A patch of greasy side chains is awkward to bind selectively. Burying it releases water, but the partner must match its shape, and any polar group buried along the way needs a new hydrogen bond. The PKD domain-containing protein from Kribbella posed this problem, offering strands and loops rich in valine, leucine and aromatic residues.

Target sequence: MAQYRNVLFPKLGVKVQPVGRTLVNLDTIVYTDESKVSVNTVTLLGFPVVVEATPVSYTWHFGDGASVTTTTPGEAYPAKEITHKYMKRGNVKVTLTTNYAARYNVAGTGWQYVDGTVPIVGPATALLVREAVPVLVDPQR

Starting minibinder: SEEEEEEVKEKISALLKKLKELKKNGKGKSKTKKLIRIIKEIVNVFLFHGLLDLSELVKELEEIEKES

Co-folded model of the target and the binder:
Amino acid sequence: MAQYRNVLFPKLGVKVQPVGRTLVNLDTIVYTDESKVSVNTVTLLGFPVVVEATPVSYTWHFGDGASVTTTTPGEAYPAKEITHKYMKRGNVKVTLTTNYAARYNVAGTGWQYVDGTVPIVGPATALLVREAVPVLVDPQR
Amino acid sequence: SEEEEEEVKEKISALLKKLKELKKNGKGKSKTKKLIRIIKEIVNVFLFHGLLDLSELVKELEEIEKES
């Protein structure tokens, strides 16, 4: 019951590779594997209302002030479909804004289309950006 | 913004008022059609402004139903 009220527009998380930590100037991969068309029915004054939410674009906020908008949800390694290079060490939080197209149908009278998109911010994924450690050559070994 | 939130609240309030008046004073075959039209407008406002929790809307509509 409460779950339906919270899932009309699913909040999508970000999966990051490498997990948990990355390096300055390394391609960090982002994607989401939760993206789907969501269909829910609510009843208002005895009239069934079907609500359909369809992801149409994805705005990735990398936590360093950069962002990019894509029409795909990305893909895990090895594809490297959506990547970002961090240039300063530190802790960042990566978030995804999923832009939904919405339509609804009241009591079977036909689909009504919501103008524009509905931007939905998902939960943050923490990421530690570290500097690469130079390779040291030990002349005695 | 605060101005956009207030505009949305006023719009929903006006639609609920129209719905309440229709429930109280509406007659005949066209009442259902008019109710559906107002519900479409309310749902559009909710979805357009990204209102995720329809439970408040359901509660207000149930209160309107009890008054008739």

Every effect described here rests on a computer's assessment of a predicted complex, so neither structures nor outcomes were measured.

The binder had three helices. Its second lay across the target's Leu44, Phe47, Val49, Tyr104, Val106 and Val114, the following loop reached the target's Leu8 and Phe9, and both outer helices met the target's Leu45. Each variant was compared with the parent, meaning the best design so far.

Basically, L47V+L52D+V58K pushed predicted binding sharply downward. In the parent, binder Leu47 lay against the target's Phe9, Val51, Tyr104 and Val114, loop residue Leu52 covered the target's Phe9 and Ile120, and binder Val58 grazed the target's Leu44. The variant shortened one side chain and charged two others, but it could not be placed reliably, so its contacts were unknown.

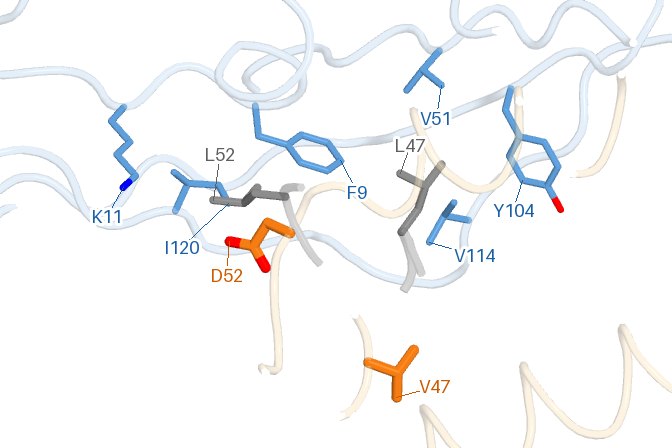
L47V and L52D overlaid on the parent's pose near target Phe9, Tyr104 and Ile120, with old side chains gray, new ones orange and target residues blue. Here and below, any dashes link polar atoms that lie close in one sampled model; the description keeps to bonds found in a majority of the models.

With K40Y+L47A+V58W, the modelled association seemed to deteriorate badly. Binder Lys40, in the second helix, had run along the target's Tyr104, Val106 and Gln112 and hydrogen-bonded to its Thr109. Two bulky rings arrived while position 47 lost most of its side chain. Crowding or a cavity could have been responsible, but no dependable structure emerged.

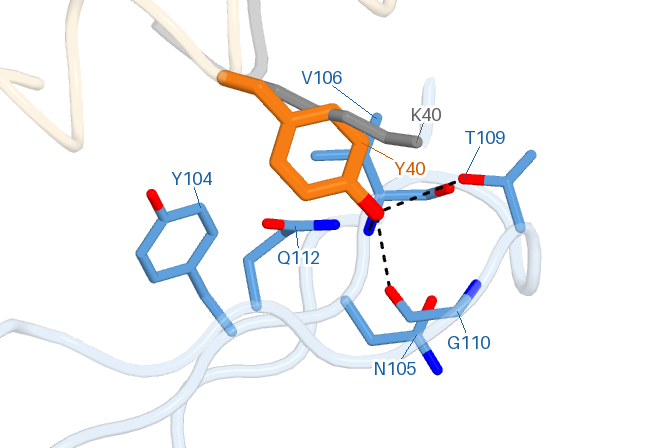
K40Y beside target Tyr104, Val106, Thr109 and Gln112.

The K29E+L47V+E65K variant was one to drop, with weaker predicted binding. Binder Val47 still reached the target's Phe9 and Val114 but no longer its Val51 or Tyr104. Binder Lys65 only brushed the target's Leu45, where glutamate had rested, and position 29 stayed off the interface. Thinner hydrophobic coverage was a plausible cause.

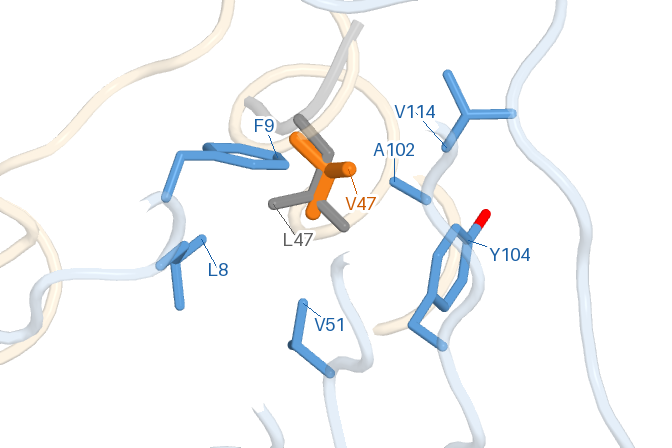
L47V among target Phe9, Val51, Tyr104 and Val114.

Incorporating L52D+V58K was predicted to reduce affinity greatly, again leaving the binder without a trustworthy placement. Binder Leu47 was intact, so the first variant's collapse had not required its shortening. Both edits put charges near nonpolar target surface, and this pair could not show whether one or both were costly.

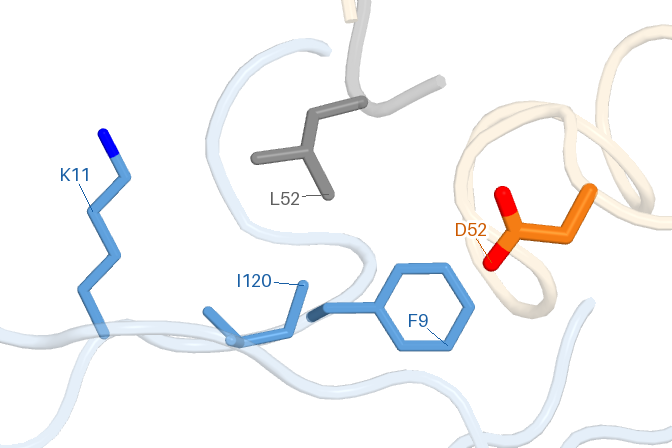
L52D overlaid on the parent's pose near target Phe9, Lys11 and Ile120.

Were K40H+V43M+S55K adopted, the target would be held far more weakly, according to the model. Binder His40 kept the hydrogen bond to the target's Thr109, Met43 added contact with the target's Leu44, and Lys55 made no lasting contact. However, binder Asn44, Leu47 and Leu54 lost their contacts with the target's Tyr104, Val51 and Val42, respectively. The longer methionine may have disturbed the seating of the central helix.

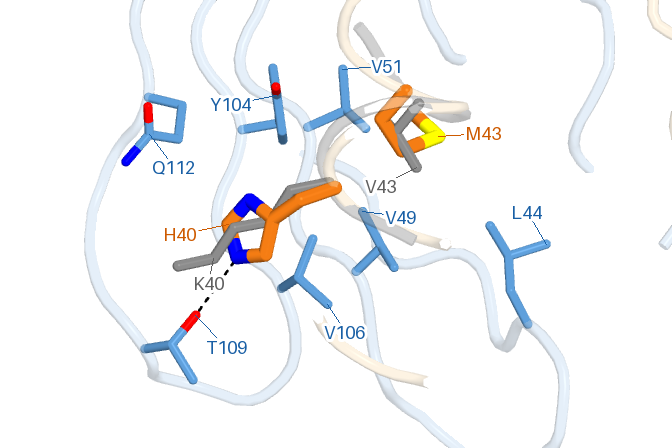
K40H and V43M near target Leu44, Val49, Tyr104 and Thr109.

Binding was next computed for I39W+G50V+E65W, and the result was a large loss relative to the parent. Binder Ile39 had nestled among the target's Leu44, Leu45, Phe47 and Val106, perhaps leaving too little room for tryptophan. Valine also restricted the loop at binder Gly50, and another tryptophan replaced Glu65 beside the target's Leu45. With no reliable complex, these explanations remained guesses.

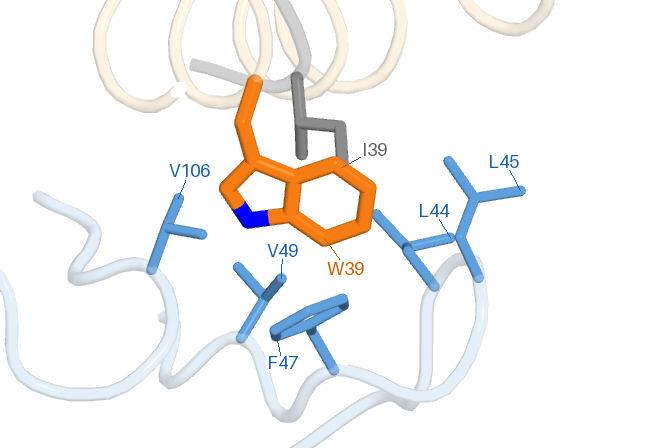
I39W among target Leu44, Leu45, Phe47 and Val106.

Basically, K40D+L52I+L54F drove expected binding steeply downward. Binder Asp40 hydrogen-bonded to the target's Tyr104 but no longer reached its Thr109 or Gln112. In the binder's loop, Ile52 and Phe54 merely skimmed the target's Arg5, whereas the leucines had engaged its Leu8, Phe9, Val42 and Ile120. Hydrophobicity alone apparently could not hold the loop in place.

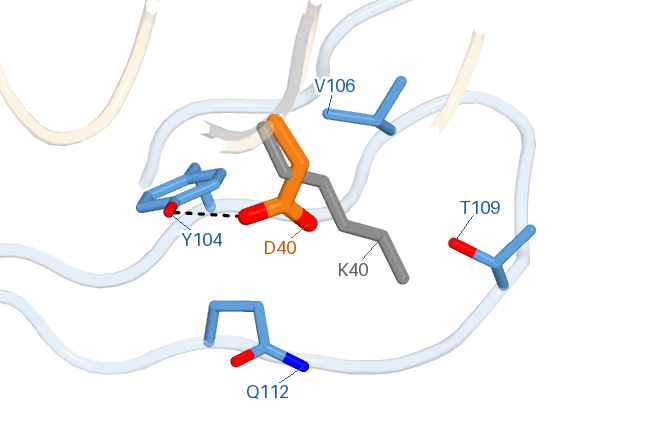
K40D near target Tyr104, Val106, Thr109 and Gln112.

With L19V+T32V, the predicted association seemed to deteriorate severely. Binder Leu19, in the first helix, had touched the target's Leu45, and binder Thr32, in the second, its Phe47. Valine has less reach than leucine, lacks threonine's hydroxyl and is a modest helix former, but the variant's position was too uncertain to reveal what mattered.

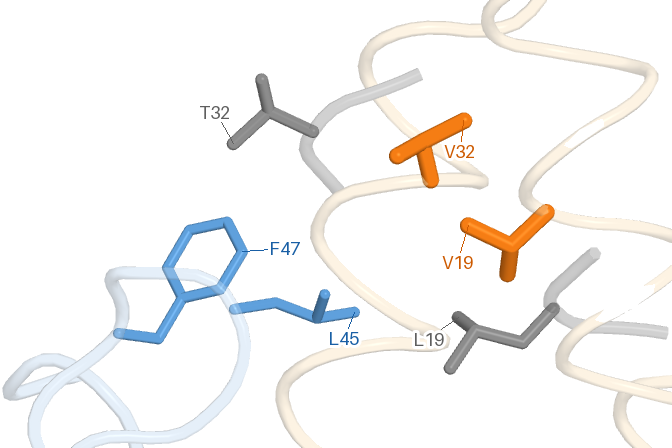
L19V and T32V overlaid on the parent's pose beside target Leu45 and Phe47.

The L47V+F48A+L52D variant was a keeper, predicted to bind better, and became the parent. Binder Asp52 left the target's Phe9 and Ile120 side chains, settled against its Val7 and Leu8, and hydrogen-bonded to the backbone of its Leu8 and Phe9. Exposed backbone amides are good partners for a carboxylate. Binder Val47 retained the target's Val51 and Val114, while Ala48 largely gave up Val114. Since L47V and L52D had also appeared in the first variant, either Lys58 had been harmful there or removing Phe48 allowed this arrangement.

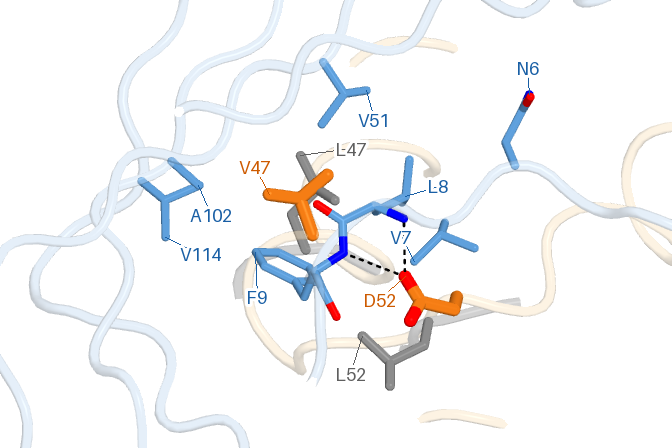
L47V and L52D near target Val7, Leu8, Phe9, Val51 and Val114.

Incorporating A48V+V58L+E65L was expected to reduce affinity. Binder Leu58 and Leu65 made firmer contact with the target's Leu44 and Leu45, respectively, while Val48 stayed marginal. Meanwhile, binder Asn44, Asp52 and Leu57 lost their packing against the target's Tyr104, Leu8 and Leu44. Extra bulk seemed to buy local contact at the expense of the wider fit.

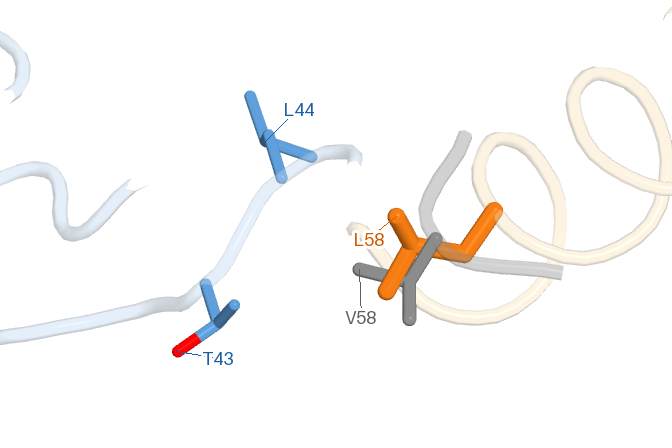
V58L beside target Thr43 and Leu44.

Were D52T+D53S adopted, the model would have the target held more weakly. Binder Thr52 made a main-chain hydrogen bond with the target's Leu8 but lacked aspartate's bond to Phe9 and its packing on that loop. Binder Ser53 was peripheral, as aspartate had been. This suggested that the carboxylate at 52 was useful, although binder Leu57 also slipped off the target's Leu44.

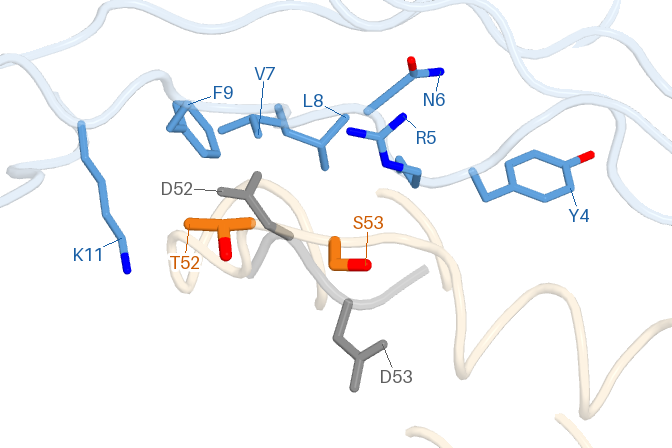
D52T and D53S along target Asn6, Val7, Leu8 and Phe9.

For L35V+N44E, computed binding came out roughly level with the parent, which was retained. Both positions lay in the binder's second helix. Val35 still met the target's Phe47, and Glu44 preserved asparagine's hydrogen bond and contact with the target's Tyr104. Each replacement apparently did its predecessor's job.

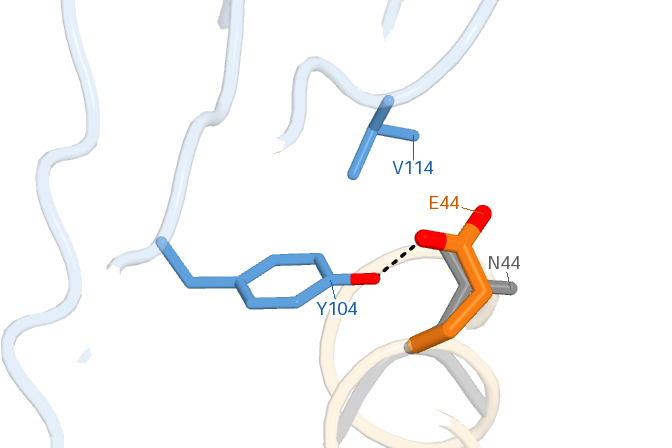
N44E beside target Tyr104 and Val114.

Basically, I36M+N44V+A48M sent predicted binding far downward. Binder Met36 kept the target's Phe47 and exchanged its Thr109 for Val106, and Met48 reached the target's Val114. Binder Val44 could not hydrogen-bond to the target's Tyr104. Further away, binder Asp52 lost its hold on the target's Leu8, hinting that changes along the helix had displaced the loop.

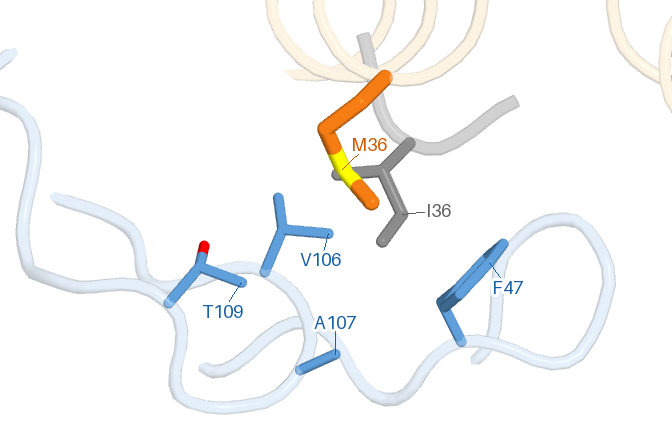
I36M near target Phe47, Val106, Ala107 and Thr109.

With K23F+L61T, the modelled association seemed to improve greatly, and this became the parent. In the first helix, binder Lys23 had made no lasting contact, but phenylalanine reached the target's Leu45. In the third, the smaller Thr61 still touched the target's Leu44 and Leu45. Binder Phe46 and Val58 gained the target's Leu8 and Val42, and Asp52 formed a main-chain bond with that Leu8, although binder Ile39 and Leu57 lost some contact. An added ring and a trimmed side chain may together have improved the fit around the target's Leu45.

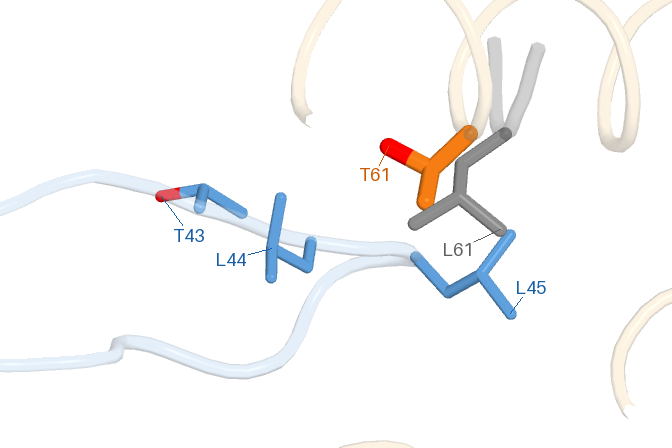
L61T against target Thr43, Leu44 and Leu45.

The K17E+N44K variant brought no real gain or loss in predicted binding and was set aside. Binder position 17 stayed clear of the target. Binder Lys44 lay against the target's Tyr104 without asparagine's hydrogen bond, and the main-chain bond from binder Asp52 also lapsed. Neither bond appeared indispensable.

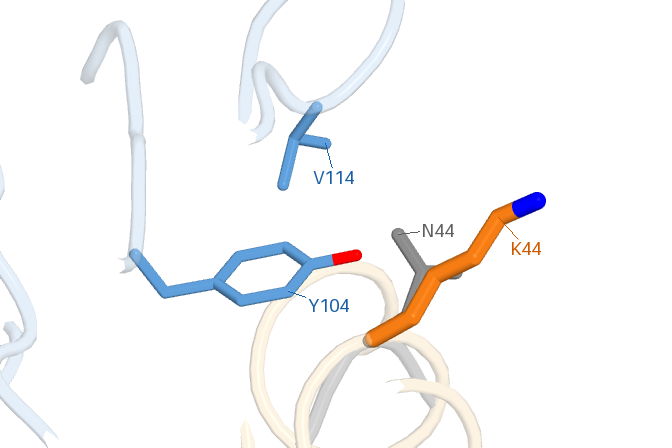
N44K beside target Tyr104 and Val114.

Incorporating N44D+L57W+V58A was predicted to reduce affinity substantially. Binder Asp44 kept the hydrogen bond to the target's Tyr104, but Trp57 found no steady partner, and Ala58 touched the target's Leu44 instead of Val42. Binder Phe46 and Asp52 also lost interactions with the target's Leu8. Reshaping the third helix was a plausible cause, though it was not tested separately.

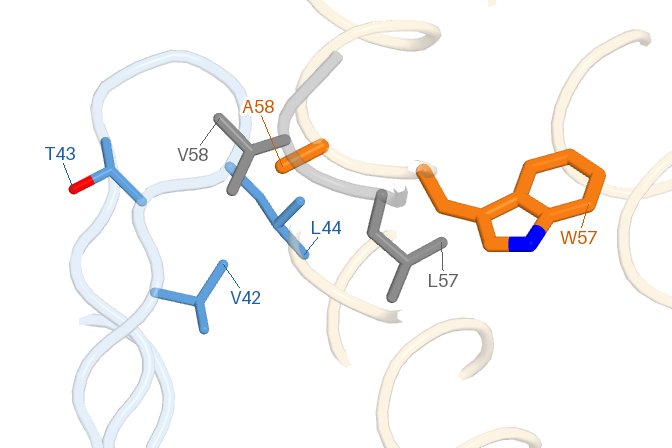
V58A and L57W near target Val42, Thr43 and Leu44.

Were I39L+F46Y+D53T adopted, the target was expected to be held more tightly, and the variant became the parent. Binder Leu39 kept isoleucine's contacts with the target's Leu44, Phe47 and Val106. Binder Tyr46 let go of the target's Leu8, while Thr53 came to rest on its Asn6. Binder Leu57 regained the target's Leu44, and Glu65 hydrogen-bonded to the backbone of its Gly46. Leucine's preference for helices may have helped, but no single edit could be credited.

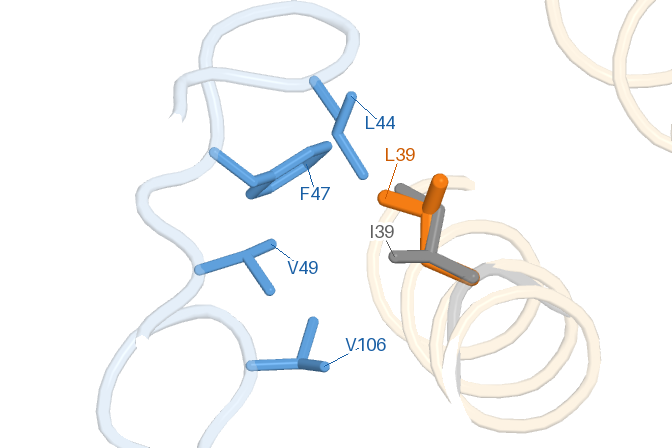
I39L among target Leu44, Phe47, Val49 and Val106.

When binding was computed for F23I+L51H+L57K, the result was a heavy loss against the parent. Binder Ile23 still touched the target's Leu45, and His51 remained peripheral, but Lys57 abandoned the target's Leu44. Binder Thr53 and Ile64 lost the target's Asn6 and Leu45, and the main-chain bond at binder Asp52 disappeared. A smaller side chain at 23 and a charge at 57 may both have loosened the fit.

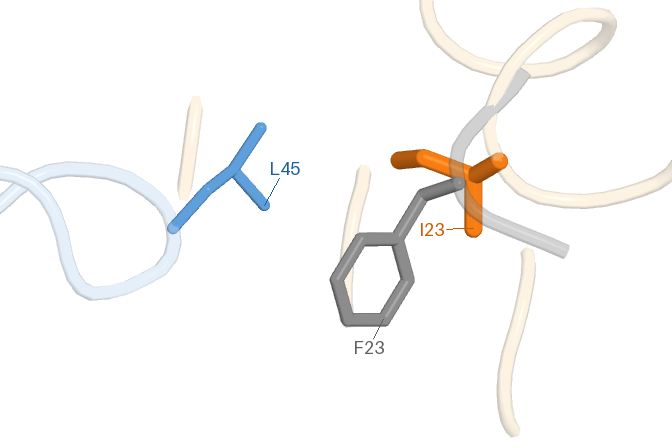
F23I beside target Leu45.

Basically, T53S+S55D+E65K moved predicted binding almost nowhere, so the parent stood. Binder Ser53 stayed against the target's Asn6, and Asp55 added a hydrogen bond to it. Binder Lys65 still touched the target's Leu45 but lacked glutamate's bond to the Gly46 backbone. The polar gain and loss may have cancelled.

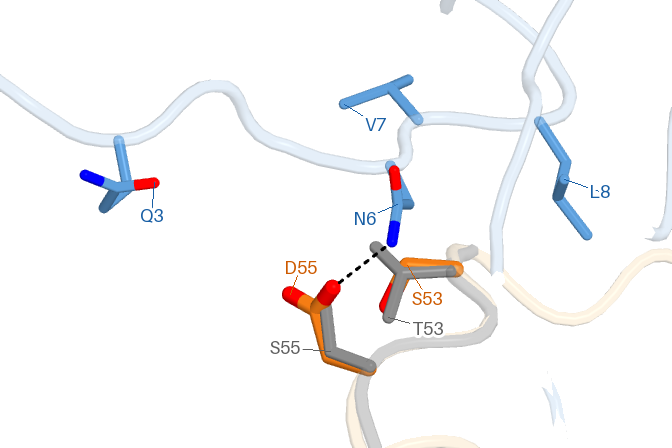
T53S and S55D near target Gln3, Asn6 and Leu8.

The best design overall carried K23F+I39L+F46Y+L47V+F48A+L52D+D53T+L61T. It was predicted to bind far better than the start, with a confidently modelled interface.

Final sequence: SEEEEEEVKEKISALLKKLKELFKNGKGKSKTKKLIRILKEIVNVYVAHGLDTLSELVKETEEIEKES

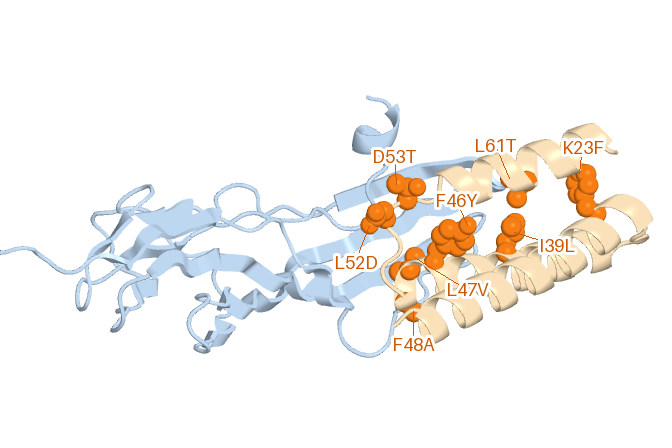
The final complex, with the target pale blue, the binder pale orange and side chains that differ from the start as orange spheres.

The predictions favored a central helix with moderately sized aliphatic side chains at binder positions 35, 36, 39, 43 and 47, covering the target's Leu44, Phe47, Val49, Val51, Tyr104, Val106 and Val114. Alongside them, binder Lys40 hydrogen-bonded to the target's Thr109, position 44 accepted several polar residues, and alanine sufficed at 48. Around the target's Val42, Leu44 and Leu45, they favored binder Leu19, Phe23, Leu54, Leu57, Val58 and Ile64, with the small Thr61 among them.

At the edges, the predictions favored polar groups with definite partners. Binder Asp52 ended with a main-chain bond to the target's Leu8 and a salt bridge to its Lys11, and binder Glu65 bonded to the target's Gly46 backbone. Changes to avoid were tryptophan at binder positions 39, 57 or 58, lysine at 57 or 58, and replacement of Lys40, although each was seen only alongside other edits. Overall, the models preferred well-fitted hydrophobic side chains to simply larger ones.